# Redesigning a minibinder against a Paenibacillus immunity protein

The target is the Immunity MXAN-0049 protein domain-containing protein from Paenibacillus.

Target sequence: MAVEYFSLEHDQRLEAIGSSITFPEQVVQGFEHAEDSRTVFVKPERKQGYSCIIEHPVFLVSDEIQRIFSGFAPNMKSKTVHVINPNISSQDTYYLLDIPEIDCISSTHATIEKGFVKKLVIREEPVENQPIFKIKSLIRPSLVVRLDVAEALLRTSLYGLKIQRILTEAGVEHE

Starting binder, 74 residues: MRLPDVNFVIPVPDHPLAIALFKKIENEKLKIKGVEKHEGFLYVSIRIKSYNEEDIEEDIRKAFEVGPEVVRLN

In silico complex, binder last:
């Protein structure tokens, strides 16, 4: 019986909010380079949207997602990124997480054309003990959760989140 | 079970004494995590352990001995 994995993405039916925010380079470079807490600002000409997840330029998740993740990965470290819109006096707190990046793309079953993954298939063995991880060596990294984490997320009303099943070697071989 | 931490940002006027006053209020429960200057204001990032939002305002007021003008961002 194969373990199932799911990618977490921003719901593309909604405007991506990361492009309307000015991020300092230290945050863009990821967890290791970021300060423990950083305040960033929405560009003055942009409309405010909301999503519980930002994918670009870096993965950032809402407090609700961070709390769910910490239940499955209690040693995961986090840093805060406060997104401020001074024109409407709003703030949204996001978390930059110390999520392991794992080389798990199936060389035998995945299809990559011109640098883009046409068919993503992962090997289960490198991730068998990982409830939450990122897929290494993609042009665009994927944030991935195990089924139990995905179920916890789905029990919650999370605005702007898209969850999709990822193919595994075991799943492809049983088809 | 531990009560959750609260993280939020307070805008204050960009004044030389503001940072010094915030440093005086740091304690085991309340930590200043950062300060960012933006368009004439200092945005002070605060983490408070085990408090709701109303407790936060009272603690800030006491520590600064300021009036009721602590502005919260949403």
């Amino acid at each position: 019986m194969a373990v199932e994995y799911f990618s977490l993405e921003h719901d593309q039916r909604l405007e991506a909010i990361g492009s309307s925010i000015t991020f300092p380079e230290q945050v863009v470079q990821g967890f290791e380079h970021a300060e423990d807490s950083r305040t960033v600002f929405v560009k003055p000409e942009r409309k405010q949207g909301y999503s519980c997840i930002i994918e670009h330029p870096v993965f950032l998740v809402s407090d609700e997602i961070q709390r769910i993740f910490s239940g499955f990965a209690p040693n995961m470290k986090s840093k805060t990124v406060h997104v401020i819109n001074p024109n409407i006096s709003s703030q949204d707190t996001y978390y930059l997480l110390d999520i392991p990046e794992i080389d798990c793309i199936s060389s035998t079953h995945a299809t990559i054309e011109k640098g883009f993954v046409k068919k993503l298939v992962i090997r289960e063995e490198p991730v068998e003990n990982q409830p939450i991880f990122k897929i290494k060596s993609l042009i665009r990294p994927s944030l991935v959760v195990r089924l139990d984490v995905a179920e916890a997320l789905l029990r919650t009303s999370l605005y702007g989140l898209k969850i999709q099943r990822i193919l595994t070697e075991a799943g492809v071989e049983h088809e | 079970m531990r009560l959750p931490d609260v993280n939020f940002v307070i805008p204050v006027p960009d004044h030389p004494l503001a940072i010094a006053l915030f440093k005086k209020i740091e304690n085991e429960k309340l930590k200043i995590k950062g300060v960012e200057k933006h368009e004439g204001f200092l945005y002070v990032s605060i983490r408070i352990k085990s408090y709701n939002e109303e407790d936060i305002e009272e603690d800030i007021r006491k520590a600064f001995e300021v009036g009721p003008e602590v502005v919260r961002l949403n």

All structures here are computer models, and their effects on binding are predicted rather than measured.

## The binder's strands and C-terminal end

The first mutant is Glu36→Ala + Ser45→Ala, on binder strands 2 and 3. The starting design has no reliable docking position, so none of its residues has known target partners. For this pair, predicted binding is lower. The trimmed binder is also placed uncertainly, and the start remains the running best.

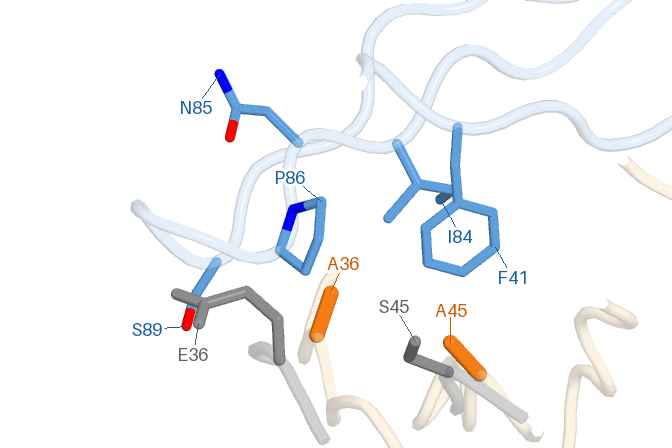
Glu36→Ala + Ser45→Ala near target Phe41, Ile84 and Pro86, with the old binder overlaid on the new pose, old side chains gray, new ones orange and target residues blue. The close-ups each come from a single predicted structure, whose polar contacts are dashed; the text follows the consensus of the predictions, so the two can differ.

Val9→Asp + Leu73→Phe + Asn74→Pro puts a charge on strand 1 and alters the end of helix 2 and the tail. In our computational screen, it is predicted to weaken binding. No trustworthy interface emerges to explain why.

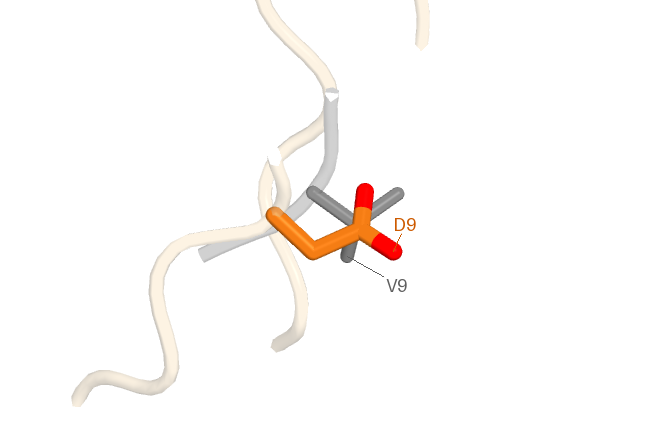
Val9→Asp, with the old binder overlaid on the new pose and no target residue near enough to draw.

Asn7→Asp + Glu36→Asp + His38→Ala + Asn74→Val changes strands 1 and 2 and the tail. The binder carrying these replacements is predicted to underperform the running best. Its placement stays uncertain, so no single change can be blamed.

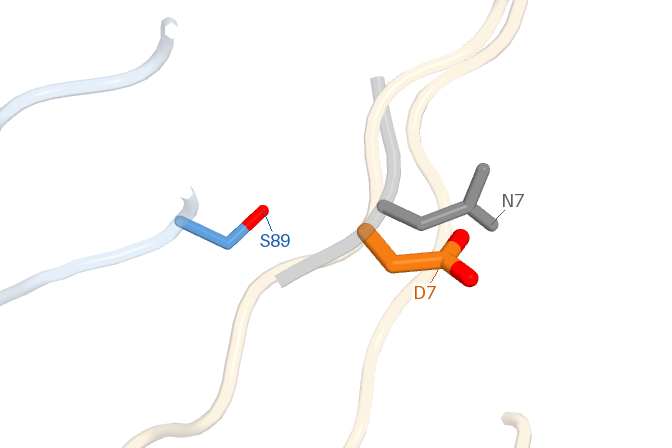
Asn7→Asp and target Ser89, with the old binder overlaid on the new pose.

Val9→Leu + Lys33→Gln + Leu73→Ile swaps hydrophobic side chains on strand 1 and helix 2 and removes a charge from strand 2. All told, this mutant is expected to bind more weakly, again without settling on the target.

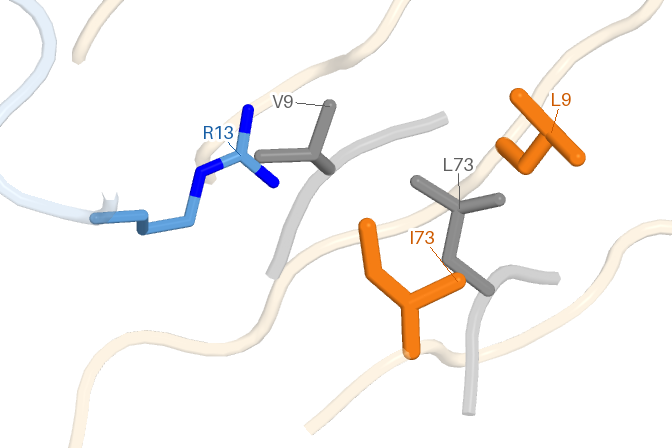
Val9→Leu + Leu73→Ile and target Arg13, with the old binder overlaid on the new pose.

Asn7→His + Ser45→Ala adds a ring to strand 1 and takes a hydroxyl from strand 3. The computed result is a regression from the running best, with no dependable contacts to interpret.

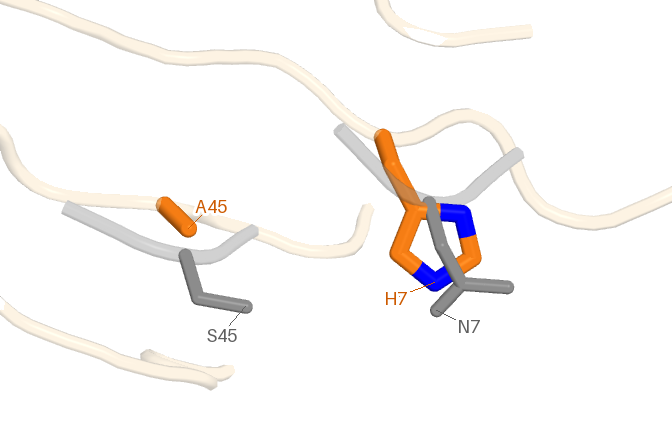
Asn7→His + Ser45→Ala, with the old binder overlaid on the new pose and no target residue near enough to draw.

Lys33→Ile + Glu36→Arg + Asn74→Gln rearranges the charges on strand 2 and lengthens the last side chain. What it produces is weaker predicted binding, and the docking remains unresolved.

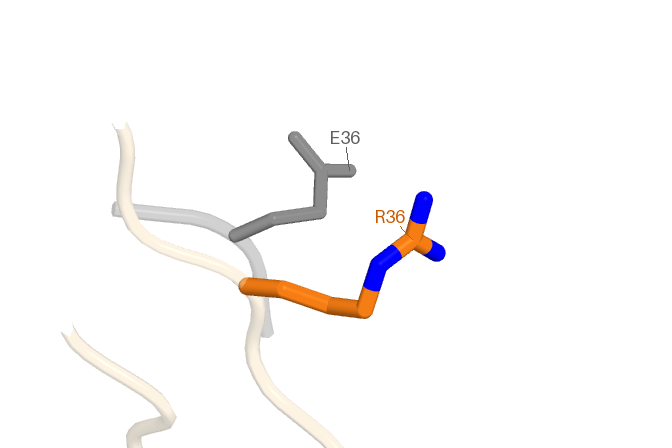
Glu36→Arg, with the old binder overlaid on the new pose and no target residue near enough to draw.

Lys33→Gln + Glu36→Gln replaces opposite charges on strand 2 with neutral amides. For this mutant, modelled binding is lower. Its position on the target is too doubtful to suggest a reason.

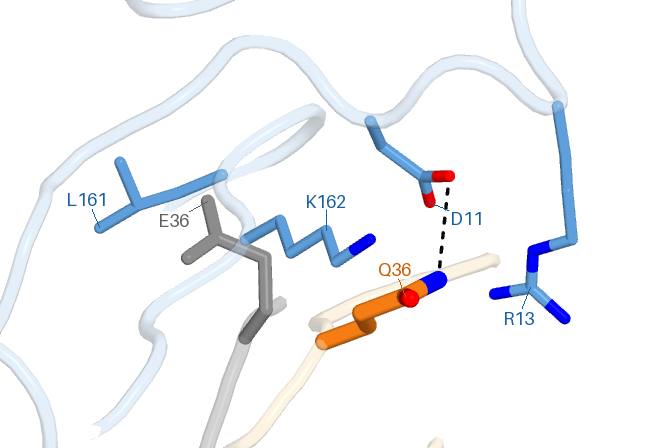
Glu36→Gln near target Asp11, Arg13, Leu161 and Lys162, with the old binder overlaid on the new pose.

Phe8→His + Val9→Leu + Lys33→Tyr + Glu36→Tyr reworks strand 1 and puts aromatic rings on strand 2. The screen predicts that it weakens binding. The rings find no reliable partners, and the starting design is still the running best.

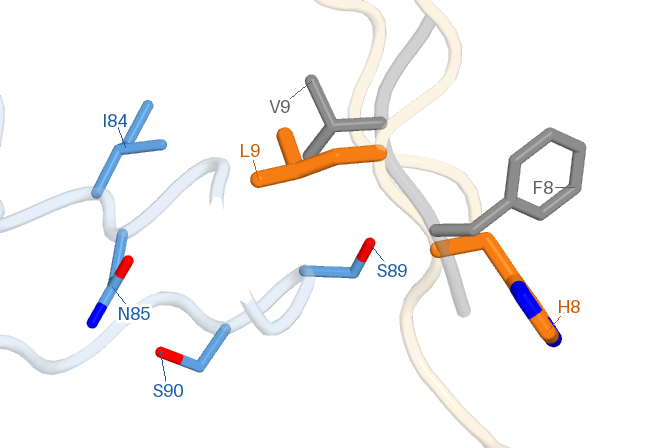
Phe8→His + Val9→Leu near target Ile84, Asn85, Ser89 and Ser90, with the old binder overlaid on the new pose.

## Strand 1 and helix 2

Asn7→His + Phe64→Tyr changes a strand 1 residue and adds a hydroxyl on helix 2, neither with established contacts so far. The binder carrying this pair is predicted to outperform the running best by a wide margin, and it takes over.

There is now a credible pose on the target's strands. Binder His7 rests against target Thr80 and Tyr95, plausibly because its flat, polar ring suits their mix of carbon surface and hydroxyls. Binder Tyr64 makes no lasting target contact. Still, His7 cannot take sole credit, since it gave no gain when paired with Ala45. Tyr64 may help indirectly, through the binder's fold.

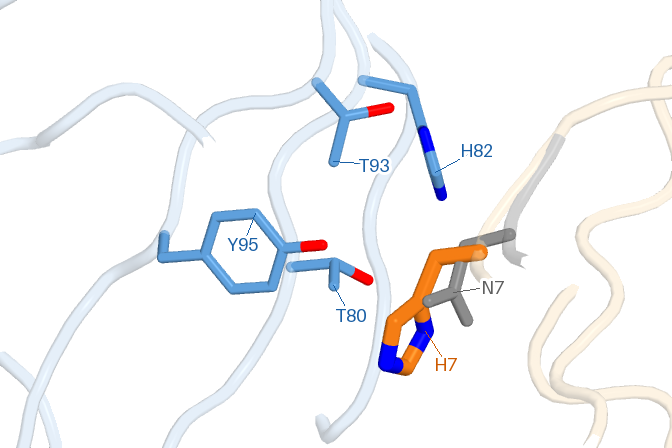
Asn7→His with target Thr80, His82, Thr93 and Tyr95.

## Strands 2 and 3, and the helices

Glu36→Lys + Tyr43→Ile alters neighbouring parts of the interface. Binder Glu36 forms a salt bridge with target Arg38 and lies against Thr39 and Phe41, while binder Tyr43 covers target Phe41 and Ile84. All told, the mutant is predicted to bind far more weakly, and the defined pose is lost. Lysine may repel target Arg38, and isoleucine may cover the hydrophobic patch less well than a ring. Either could be responsible.

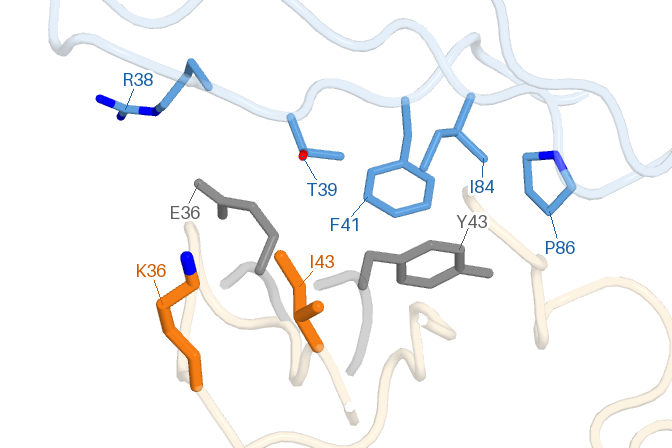
Glu36→Lys + Tyr43→Ile with target Arg38, Thr39, Phe41, Ile84 and Pro86.

In Ser45→Ala + Ile60→Lys, the old binder serine hydrogen-bonds to target Ser37 and His82, while Ile60 on helix 2 has no persistent target partner. The computed outcome is an improvement on the running best, and both replacements stay.

Binder Ala45 only grazes target Ser37, Thr39 and His82, and Lys60 makes no consistent contact, so the contacts do not explain the gain. The serine's hydrogen bonds do appear dispensable here. Ala45 also featured in earlier losses, though on a binder with no settled pose.

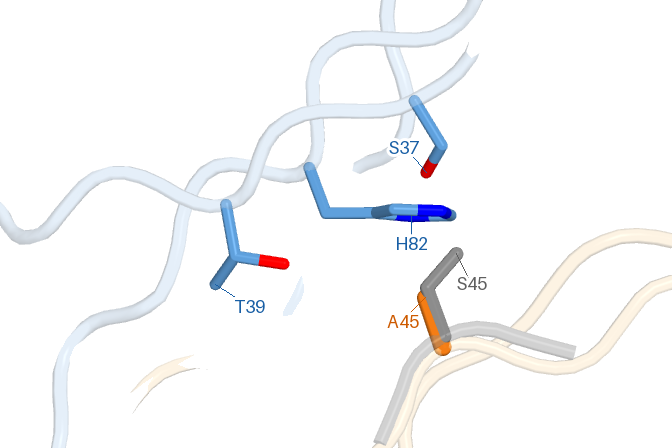
Ser45→Ala with target Ser37, Thr39 and His82.

Pro4→Ile + Ala20→Lys + Asp59→Leu + Pro68→Lys spans strand 1 and both helices. Of the old residues, only binder Pro4 holds a target contact, against the helical Arg67. What the set produces is tighter predicted binding, and it becomes the running best.

The Arg67 contact disappears, and none of the new side chains steadily engages the target. The benefit may lie within the binder, where isoleucine suits a strand and lysine a helix better than proline does, but no replacement is tested alone.

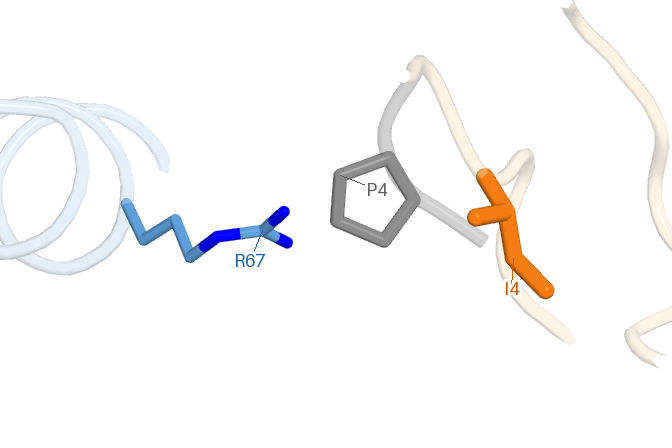
Pro4→Ile with target Arg67.

## Around target His82 and Ile84

Val9→Lys + Ala45→Val enlarges side chains on strands 1 and 3. Binder Val9 sits against target His82 and Ile84, with a backbone hydrogen bond to Gln91, and binder Ala45 brushes target Ser37, Thr39 and His82. For this pair, predicted binding is much lower, and the docking becomes unreliable. A charged lysine probably fits poorly beside target Ile84, and a branched valine may crowd position 45.

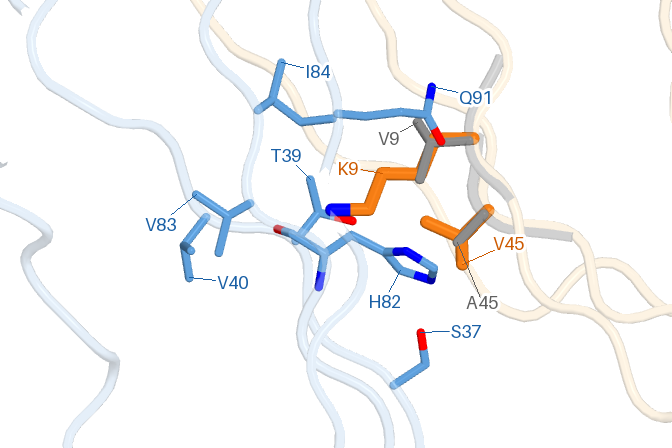
Val9→Lys + Ala45→Val overlaid on the earlier pose, with target Ser37, Thr39, His82, Ile84 and Gln91.

Val9→Ser + Tyr43→Gln makes polar the binder residues that share target Ile84, with Val9 also meeting His82 and Gln91, and Tyr43 meeting Phe41. In the screen, it is predicted to weaken binding sharply, leaving no clear pose. Serine can still make a backbone hydrogen bond, so lost hydrophobic cover is the likelier cause. That fits the other losses involving these positions, although neither is ever changed alone.

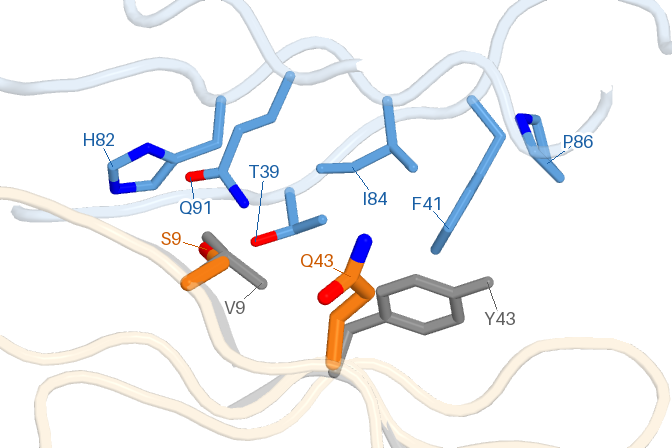
Val9→Ser + Tyr43→Gln overlaid on the earlier pose, with target Phe41, His82, Ile84 and Gln91.

## Target residues 36 to 41 and binder strand 1

Glu36→Val + Glu58→Arg + Arg61→Lys changes strand 2 and helix 2. Binder Glu36 pairs with target Arg38 and touches Thr39 and Phe41, while the helix residues have no stable target contacts. The binder carrying all three is predicted to outperform the running best and replaces it.

Binder Val36 gives up the salt bridge but keeps the packing against target Thr39 and Phe41. Valine favors strands and offers a compact nonpolar surface, which may matter more here than charge pairing. Binder Arg58 and Lys61 still have no steady partners, yet could share the credit.

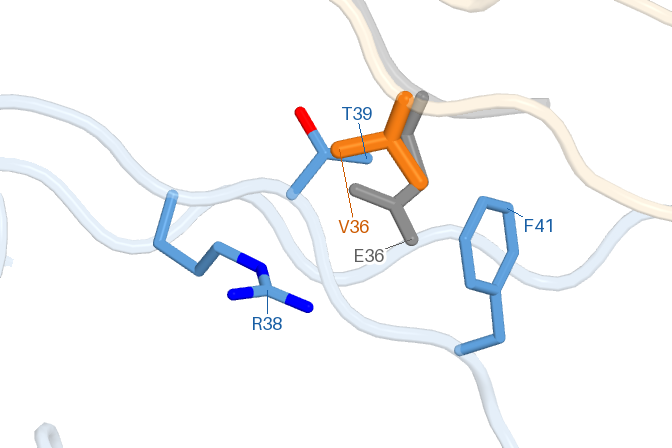
Glu36→Val with target Arg38, Thr39 and Phe41.

His7→Arg + Lys33→Glu + His38→Tyr touches several parts of the interface. Binder His7 lies on target Thr80 and Tyr95, binder Lys33 forms a salt bridge with target Asp36, and binder His38 leans on target Phe41. All told, the mutant is expected to bind far more weakly, and it no longer docks convincingly. Glutamate would likely repel target Asp36, while arginine and tyrosine may be too large for the histidine sites. These effects cannot be separated.

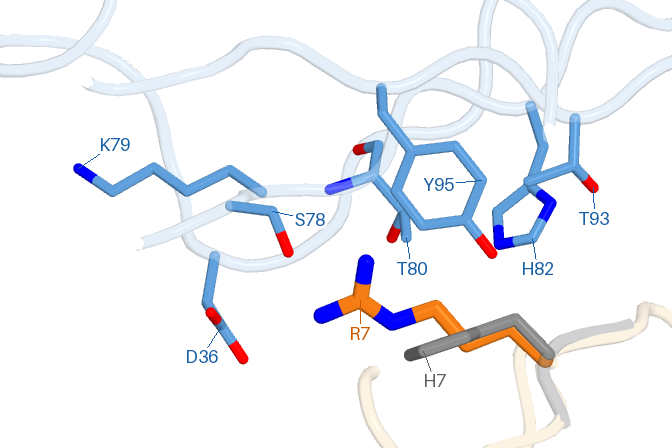
His7→Arg overlaid on the earlier pose, with target Asp36, Thr80, His82 and Tyr95.

Phe8→Leu + Val36→Ser shrinks side chains on strands 1 and 2. Binder Phe8 lightly touches target His82 and Gln91, and binder Val36 nestles against target Thr39 and Phe41. The computed result is a large regression from the running best.

Binder Ser36 loses target Phe41 and only skims Thr39, while Leu8 keeps just a faint contact with Gln91. Binder His7 gains packing against target His82, but that does not compensate. Serine probably offers too little carbon surface to reach Phe41, which both glutamate and valine manage. Losing the ring at position 8 may also unsettle the binder.

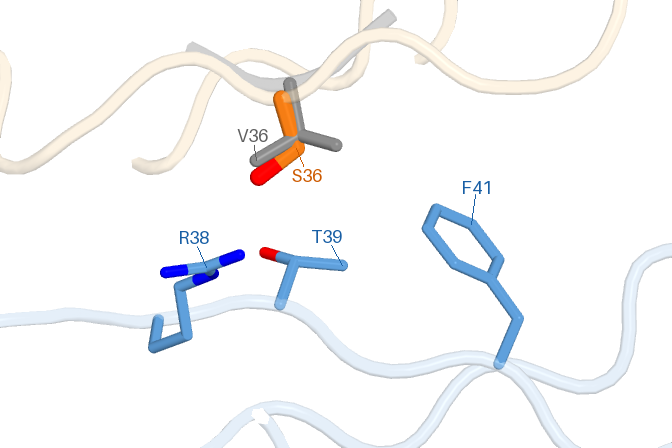
Val36→Ser with target Arg38, Thr39 and Phe41.

## The interface as a whole

The best design overall is the mutant that added Glu36→Val + Glu58→Arg + Arg61→Lys. It also inherits Pro4→Ile + Asn7→His + Ala20→Lys + Ser45→Ala + Asp59→Leu + Ile60→Lys + Phe64→Tyr + Pro68→Lys. Its predicted binding is far better than the start's, and its modelled interface is well defined.

Final sequence: MRLIDVHFVIPVPDHPLAIKLFKKIENEKLKIKGVVKHEGFLYVAIRIKSYNEEDIERLKKKAYEVGKEVVRLN

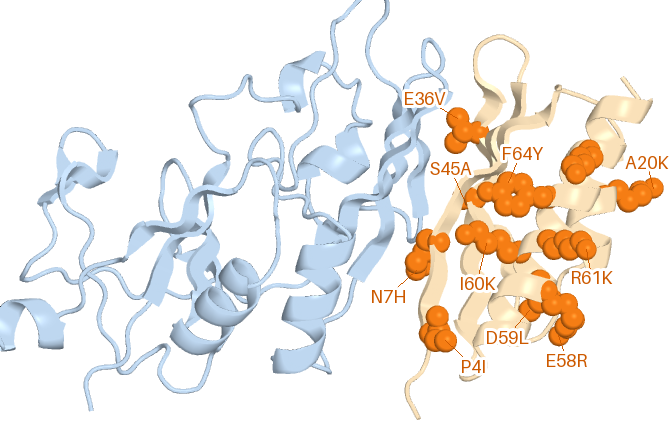
The final complex, with the target pale blue, the binder pale orange and side chains that differ from the start as orange spheres.

The predictions favor a binder whose strands cover target Phe41 and Ile84. That means a compact hydrophobic valine at binder position 9, against target His82 and Ile84 with its backbone bonded to Gln91, and an aromatic tyrosine at 43, spanning Phe41 and Ile84. Binder position 36 needs enough carbon surface to meet target Thr39 and Phe41, and valine serves without a salt bridge.

Around that center, the models favor binder His7 against target Thr80 and Tyr95, binder His38 against target Phe41, and a positive Lys33 opposite target Asp36. Position 45 is best kept small and Phe8 retained.

They disfavor charged or small polar residues at binder position 9, losing the ring at 43, lysine or serine at 36, and a negative charge at 33. Because every mutant combines replacements, each of these preferences remains an inference.